The target is a bacterial DNA-binding protein, or possibly one domain of it.

Target sequence: MTDRFYSVEQVAELLGLHVRTVRTYVRDGKLPAARIGKQYRIAHDDLEAFTGLPITTATATGGTRHAEASCIVEIDSIDRAMADRVTTLLTATATTRGPGGPALRVETSYDPARARLKVIVLGGLADTARLLDYMDGVLTS

Starting minibinder sequence: SKEARDERRLIIYAPITLIFIPANVDLDFAQEMLEKMKELISNEKMRRIYEKVKKLLEEARAQ

Here is the predicted structure of the unmutated complex.
């Protein structure tokens, strides 16, 4: 029996989605949420039903070290439609942490004359690894 | 194992698909990603994930 609730921001982080995307699902009634004060809270069971995935609460017992990544990804032979999809993916998966969390910043620059997309990611290791996985999933599919 | 690798890929494809559904951002690409998820299904957990994403895409297309 799991009585855990998640904020919209926590759901976005767990799913690798932008907060706006999660808010859209909540607004449209696709992801049930309770409003508590000025914040939405999503029940654990509703989140699992929405994704079809078991949501495992992370047990962060050893995270006293900090690591930050600075990544530059240059993608050749990419048309504007796919570059837009990659950009949409990256901006949708970026999350804003509270005052105590590391920021995740993503910048993209598409050069149509050279059919080249440049991506810059600045953030924690877990966030950066997730973004790289998503780019790989889109580009190699 | 192949099942574990396929499950990892399916778990990555699911949130990618969900990004392109709201406000009809790119329903054709969402459909393409959904079909890649379908190719990976080999257990009930994977099928449950696929069916949920499929339902959301179908609802978006019906509007």
């Amino acid at each position: 029996m799991t009585d855990r609730f998640y904020s919209v921001e926590q759901v976005a982080e767990l799913l690798g989605l932008h907060v706006r995307t999660v808010r859209t699902y909540v607004r449209d009634g696709k992801l049930p949420a309770a409003r508590i004060g000025k914040q939405y809270r999503i029940a654990h069971d509703d989140l699992e039903a929405f994704t079809g995935l078991p949501i495992t609460t992370a047990t962060a017992t050893g995270g006293t070290r900090h690591a930050e990544a600075s990544c530059i990804v240059e993608i050749d032979s990419i048309d504007r439609a796919m570059a837009d999809r990659v950009t949409t993916l990256l901006t949708a998966t970026a999350t804003t942490r509270g005052p105590g969390g590391p920021a995740l910043r993503v910048e993209t620059s598409y050069d149509p004359a050279r059919a080249r997309l440049k991506v810059i990611v600045l953030g924690g290791l877990a966030d950066t690894a997730r973004l790289l996985d998503y780019m790989d999933g889109v580009l190699t599919s | 194992s192949k099942e574990a690798r396929d499950e990892r890929r399916l778990i990555i494809y699911a949130p990618i698909t969900l990004i392109f559904i709201p406000a009809n951002v790119d329903l054709d690409f969402a459909q393409e990603m959904l079909e890649k998820m379908k190719e990976l299904i080999s257990n009930e957990k994977m099928r449950r994930i696929y069916e949920k994403v499929k339902k959301l895409l179908e609802e978006a297309r019906a509007q």

All structures and binding effects described here are predicted by computation, and none has been measured.

## Design 1

Phe20Leu/Pro22Lys/Arg61Met is expected to be a stronger binder than the starting design, which has no reliable placement on the target. In the binder's first helix, Leu20 now grazes target Leu89 and Lys22 rests against target Thr96. Met61, in the third helix, makes no lasting contact. Replacing proline may steady the first helix, but no mutation can be credited individually. All three are carried forward.

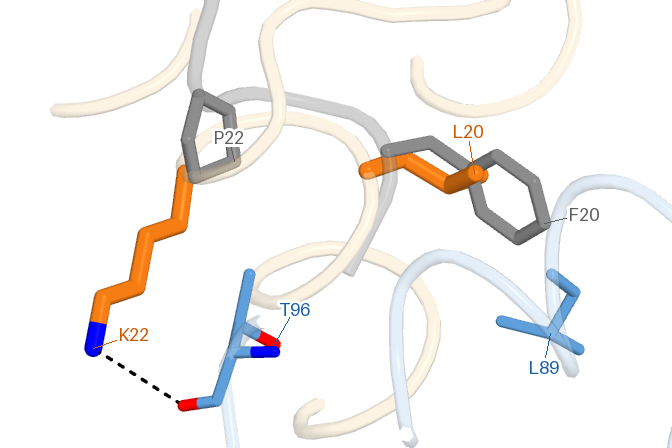
Pro22Lys and Phe20Leu near target Leu89 and Thr96, with old side chains gray, new ones orange and target residues blue. Only one of the repeated predictions is pictured each time, with dashes for its possible hydrogen bonds; the text follows the consensus of the predictions, so the two can differ.

## Design 2

Glu32Tyr, in the second helix, comes out ahead in the prediction and is kept. Glu32 formed a salt bridge with target Arg85, whereas the tyrosine hydrogen-bonds to target Ser141. Binder Asp28 also loses its bridge to Arg85, but binder Arg9 gains a hydrogen bond to the backbone of target Thr140, and binder Ile12 packs against target Asp133. Closer engagement with the end of the target chain apparently outweighs the lost charge pairs.

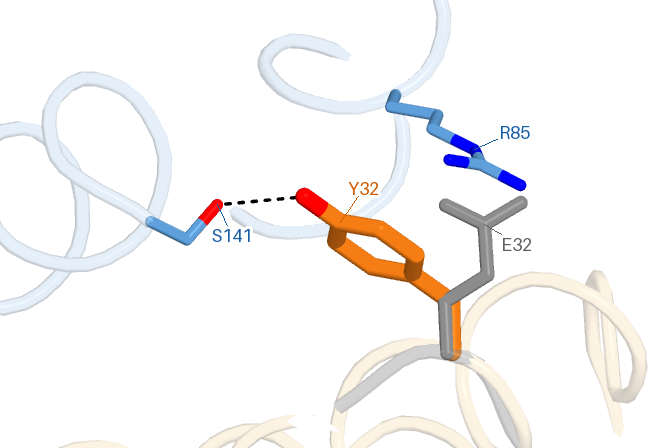
Glu32Tyr with target Arg85 and Ser141.

## Design 3

Ile16Leu/Ile19Ser/Ala23Val/Tyr32Ile is expected to be a much weaker binder than the best design so far, and it has no dependable pose. Binder Ile16 and Ile19 both covered target Leu89 and Tyr134, with Ile19 also reaching target Ala92 and Thr93. Serine offers little nonpolar surface to this patch, and isoleucine at 32 cannot make the tyrosine's hydrogen bond. Either loss could contribute.

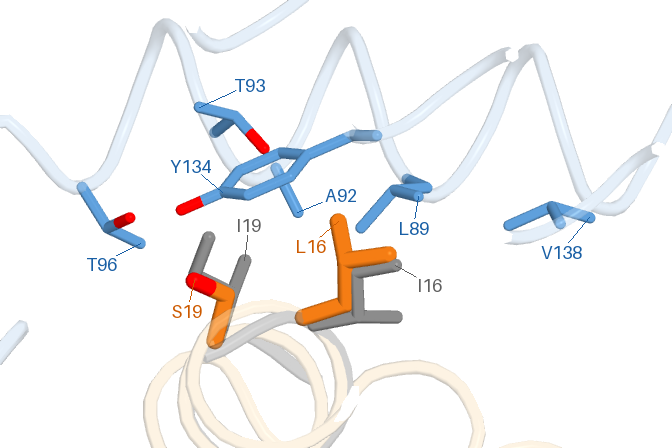
Ile19Ser and Ile16Leu overlaid on the earlier pose, near target Leu89, Ala92, Thr93 and Tyr134.

## Design 4

With Leu20Tyr/Asp26Ser/Lys36Leu, the design falls far behind in the prediction and cannot be placed reliably. Binder Leu20 lay against target Leu89, binder Lys36 lay against target Ser141, and Asp26, in a binder loop, brushed target Arg85 and Thr88. Tyrosine may be too bulky beside Leu89, though its effect cannot be separated from the other two.

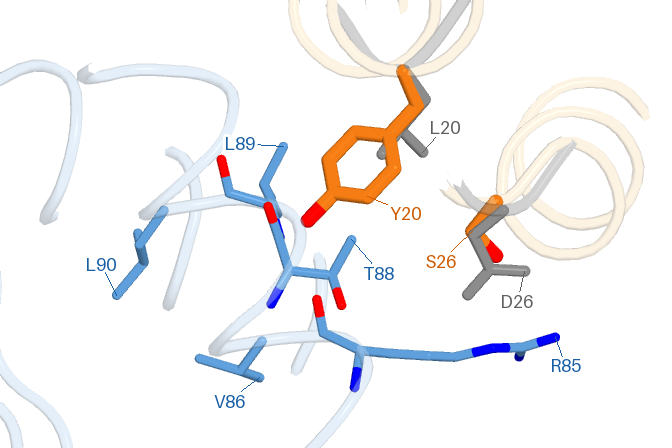
Leu20Tyr and Asp26Ser overlaid on the earlier pose, near target Arg85, Thr88 and Leu89.

## Design 5

Much weaker binding is predicted for Tyr13Ser/Ile16Val/Ile19Trp/Phe29Trp, and no convincing pose emerges. All four original residues packed against the target, including Tyr13 on target Gly137 and Ser141, and Phe29 on target Arg85 and Val138. Shrinking two side chains while enlarging two others probably leaves gaps in some places and crowding in others.

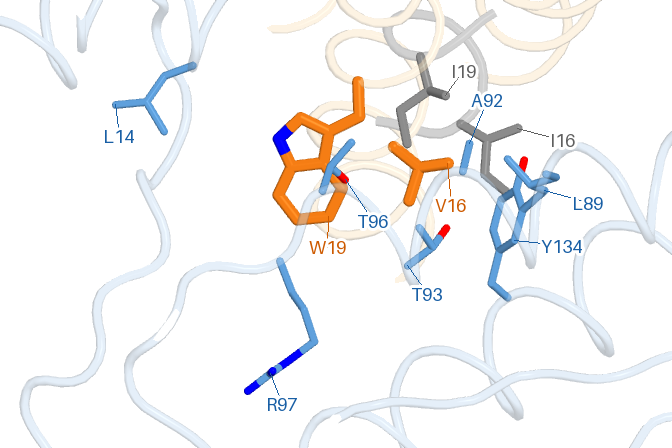
Ile19Trp and Ile16Val with target Leu89, Ala92, Thr93 and Tyr134.

## Design 6

Ile12Val/Ile16Trp/Asp26Trp/Lys52Val comes out far behind in the prediction, with its placement uncertain. Valine shortens the side chain that met target Asp133, while tryptophan must fit where Ile16 met target Leu89 and Tyr134. Crowding there is plausible but unproven. Binder Asp26 touched the target only lightly, and Lys52 had no persistent contact.

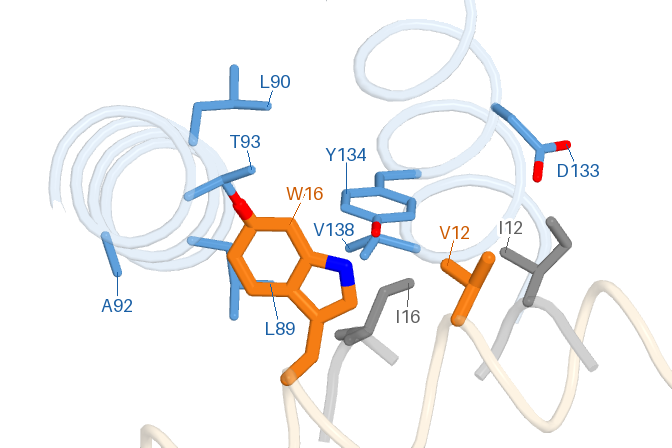
Ile16Trp and Ile12Val with target Leu89, Asp133 and Tyr134.

## Design 7

Pro15Val/Ile19Trp/Phe29Asp/Lys36His is expected to bind far more weakly and yields no trustworthy pose. The mutations disturb binder Pro15 against target Tyr134, binder Lys36 against target Ser141, and the nonpolar packing at 19 and 29. Aspartate might seem a good partner for target Arg85, but it cannot replace a phenyl ring against target Val138.

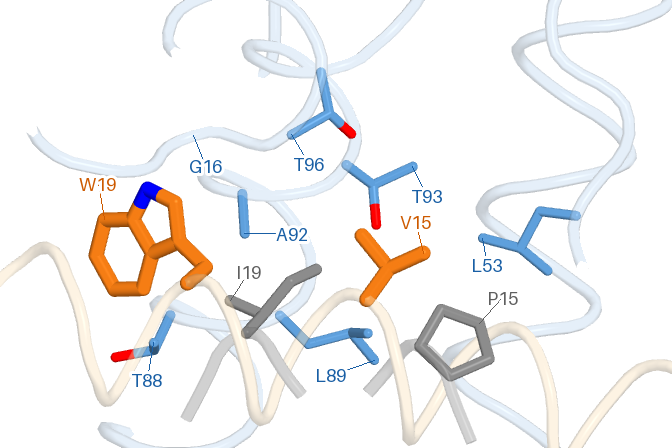
Ile19Trp and Pro15Val with target Leu89, Ala92, Thr93 and Thr96.

## Design 8

Tyr13Lys alone puts the design far behind in the prediction. The tyrosine packed against target Gly137 and Ser141, whereas lysine hydrogen-bonds to the Gly137 backbone. The binder shifts, and its Arg9 and Tyr32 lose their hydrogen bonds to target Thr140 and Ser141. Glycine leaves the surface of a helix exposed, so a flat ring probably covers this spot better than a flexible chain.

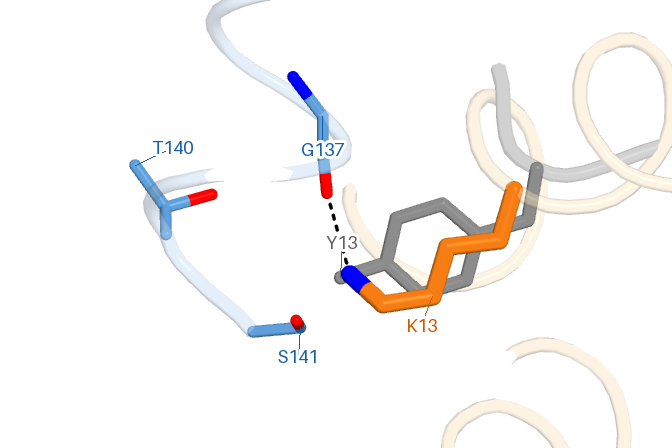
Tyr13Lys with target Gly137, Thr140 and Ser141.

## Design 9

For Ile12Tyr/Ile19Trp/Phe29Asp/Lys52Asn, predicted binding is much weaker and the pose is unresolved. Tyrosine adds bulk where Ile12 met target Asp133, and the mutations at 19 and 29 repeat those of design 7. Every design containing Trp19 has lost its pose, which suggests limited room around target Ala92 and Thr93, although that mutation never appears alone.

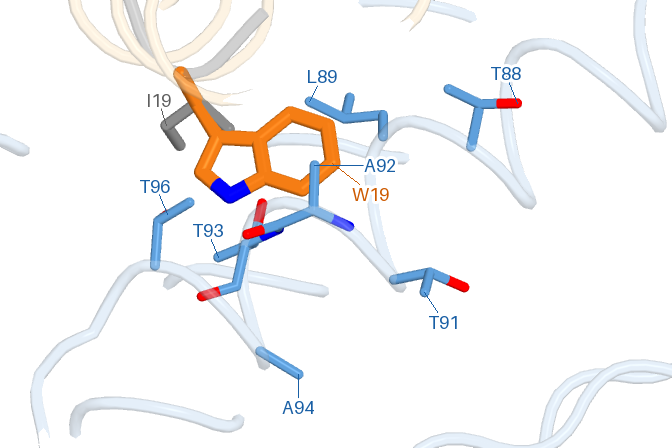
Ile19Trp overlaid on the earlier pose, near target Leu89, Ala92, Thr93 and Thr96.

## Design 10

Tyr13Gln is expected to be a much weaker binder. Glutamine only skims target Gly137 and Ser141, and binder Tyr32 loses its hydrogen bond to Ser141. Binder Ile16 gains packing against target Gly137 and Val138, apparently without compensating. As with lysine, a polar chain seems a poor substitute for the ring.

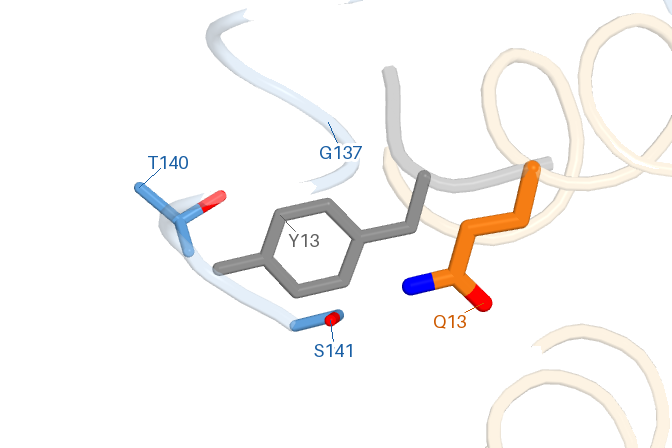
Tyr13Gln with target Gly137, Thr140 and Ser141.

## Design 11

The prediction puts Ile19Pro far behind, with no credible pose. Here the loss traces to a single position, where isoleucine covered target Leu89, Ala92, Thr93 and Tyr134. Proline also lacks the backbone hydrogen that a helix needs, so the cause could be distortion of the first helix, lost packing, or both.

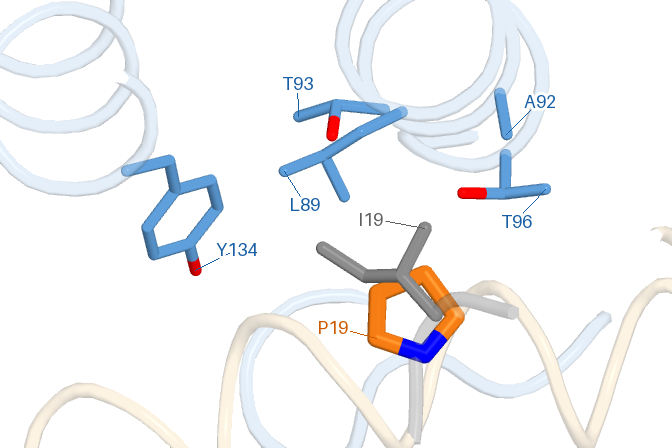
Ile19Pro overlaid on the earlier pose, near target Leu89, Ala92, Thr93 and Tyr134.

## Design 12

Tyr13Phe is expected to be a weaker binder, though the drop is smaller than with lysine or glutamine. Phenylalanine keeps the packing on target Gly137 and Ser141. Binder Ile16 gains contact with target Val138, while binder Leu20 loses contact with target Leu89. The ring seems to supply part of tyrosine's value and the hydroxyl the rest, but these contacts do not show why the hydroxyl matters.

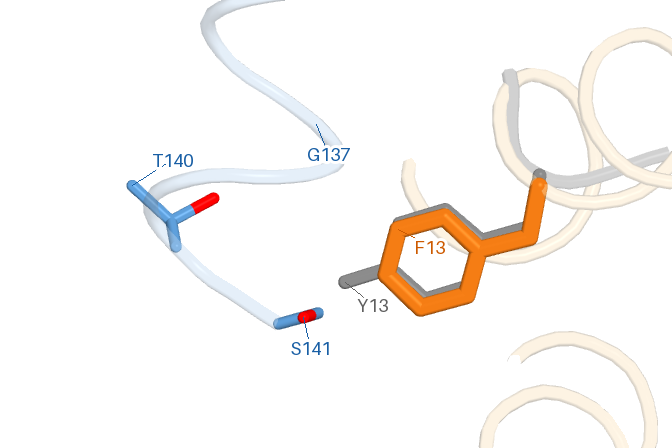
Tyr13Phe with target Gly137, Thr140 and Ser141.

## Design 13

Pro15Glu comes out ahead in the prediction and becomes the best design so far. Proline only packed against target Tyr134, while glutamate both packs and hydrogen-bonds to it, a natural pairing of carboxylate and phenol. The pose shifts, and binder Ile12 now meets Tyr134 too. Binder Arg9 gains another hydrogen bond to target Thr140, and binder Tyr13 gains one to the backbone of target Gly137. Removing proline may also make the first helix more regular.

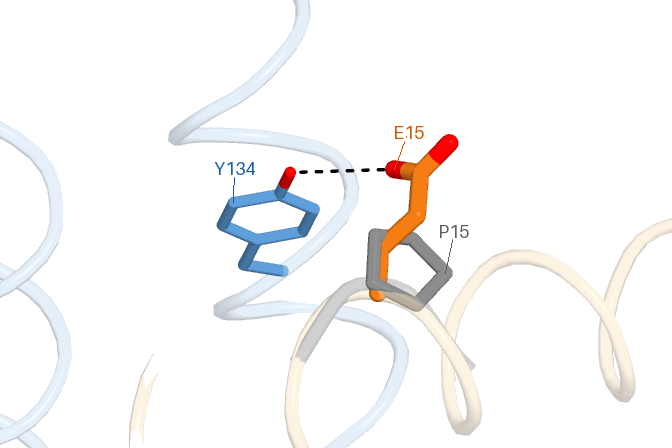
Pro15Glu with target Tyr134.

## Design 14

Ile19Val/Leu20Arg/Asp26Val/Phe29Leu is expected to be a far weaker binder, and its position on the target is undetermined. Arginine puts a charge where Leu20 met the nonpolar target Leu89, while leucine removes the ring that lay on target Arg85 and Val138. Valine trims position 19 only modestly, and these mutations cannot be judged separately.

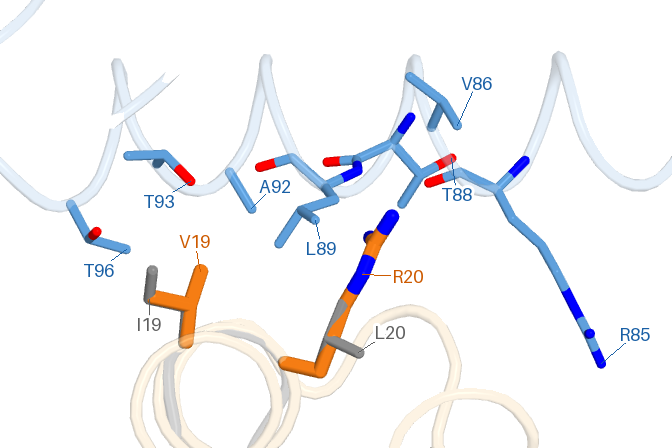
Ile19Val and Leu20Arg overlaid on the earlier pose, near target Arg85, Leu89, Ala92 and Thr93.

## Design 15

Stronger binding is predicted for Arg9Tyr/Ile19Thr/Tyr32Glu/Glu39Asp, and all four mutations are retained. Arg9 hydrogen-bonded to target Thr140, whereas Tyr9 hydrogen-bonds to target Asp136 and packs across Asp136, Gly137 and Thr140. Thr19, branched like isoleucine but smaller, keeps target Leu89, Ala92 and Thr93 while giving up Tyr134. Position 39 makes no stable contact before or after.

Restoring Glu32 trades the contacts with target Ser141 for the earlier salt bridge to target Arg85. As the pose shifts, binder Asp28 also rejoins Arg85, and binder Arg8 pairs with target Asp136. The binder now has charge pairs at both ends of the interface, which may explain the gain, but no mutation is isolated. The advantage of Tyr32 in design 2 may have depended on the surrounding sequence.

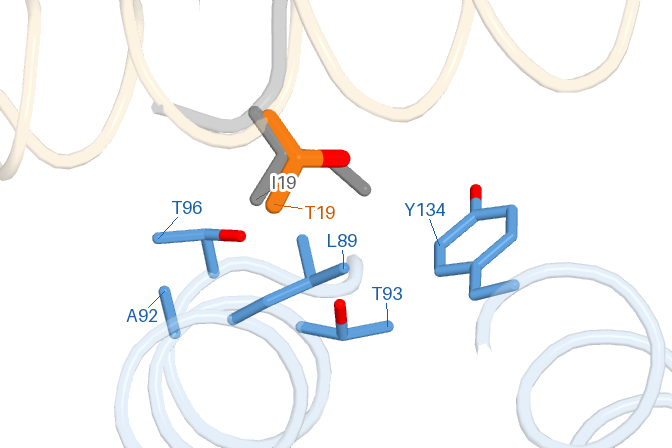
Ile19Thr with target Leu89, Ala92, Thr93, Thr96 and Tyr134.

## Design 16

Lys22Met leaves predicted binding essentially unchanged and is not adopted. Lysine packed against target Thr96 and hydrogen-bonded to its backbone, while methionine has no consistent contact. These interactions therefore seem to contribute little.

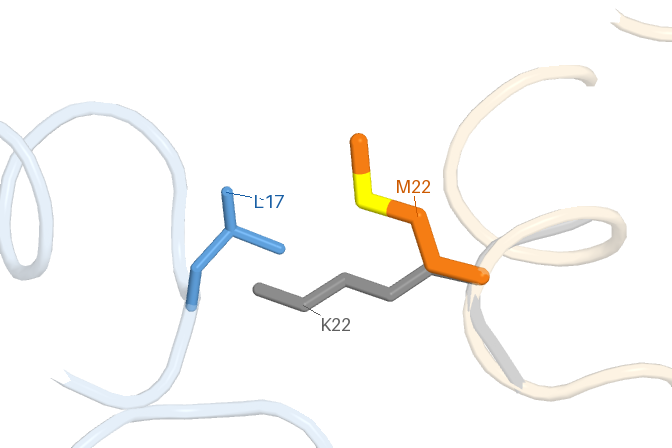
Lys22Met with target Leu17.

## What the target wants

The best design overall is design 15, which has a confidently modelled interface and is expected to be a much stronger binder than the starting design.

Final sequence: SKEARDERYLIIYAEITLTLIKANVDLDFAQEMLEKMKDLISNEKMRRIYEKVKKLLEEAMAQ

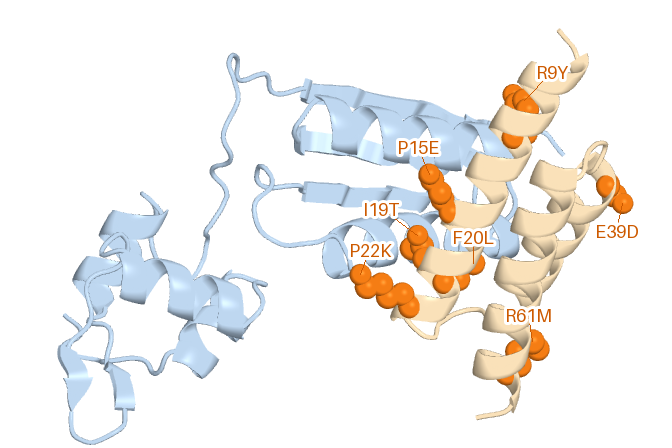
The final complex, with the target pale blue, the binder pale orange and side chains that differ from the start as orange spheres.

The predictions favor a binder helix lying across two target helices, with a largely nonpolar center. Binder Ile16 and Leu20 cover target Leu89, Ile12 and Ile16 meet target Tyr134, and Phe29 from the second helix lies on target Arg85 and Val138. Position 19 accommodates isoleucine or threonine against target Leu89, Ala92 and Thr93.

Single mutations give the clearest preferences: tyrosine at 13 over target Gly137, and glutamate rather than proline at 15 beside target Tyr134. Around this center, the favored design matches the target's charges, with binder Arg8 facing Asp133 and Asp136, and binder Asp28 and Glu32 facing Arg85. Binder Tyr9 adds packing and a hydrogen bond at target Asp136, while position 22 accepts lysine or methionine.

The predictions argue against proline at 19 and against lysine, glutamine or, less severely, phenylalanine at 13. On the weaker evidence of combined mutations, they also disfavor tryptophan at 16 or 19 and charged side chains at 20 or 29.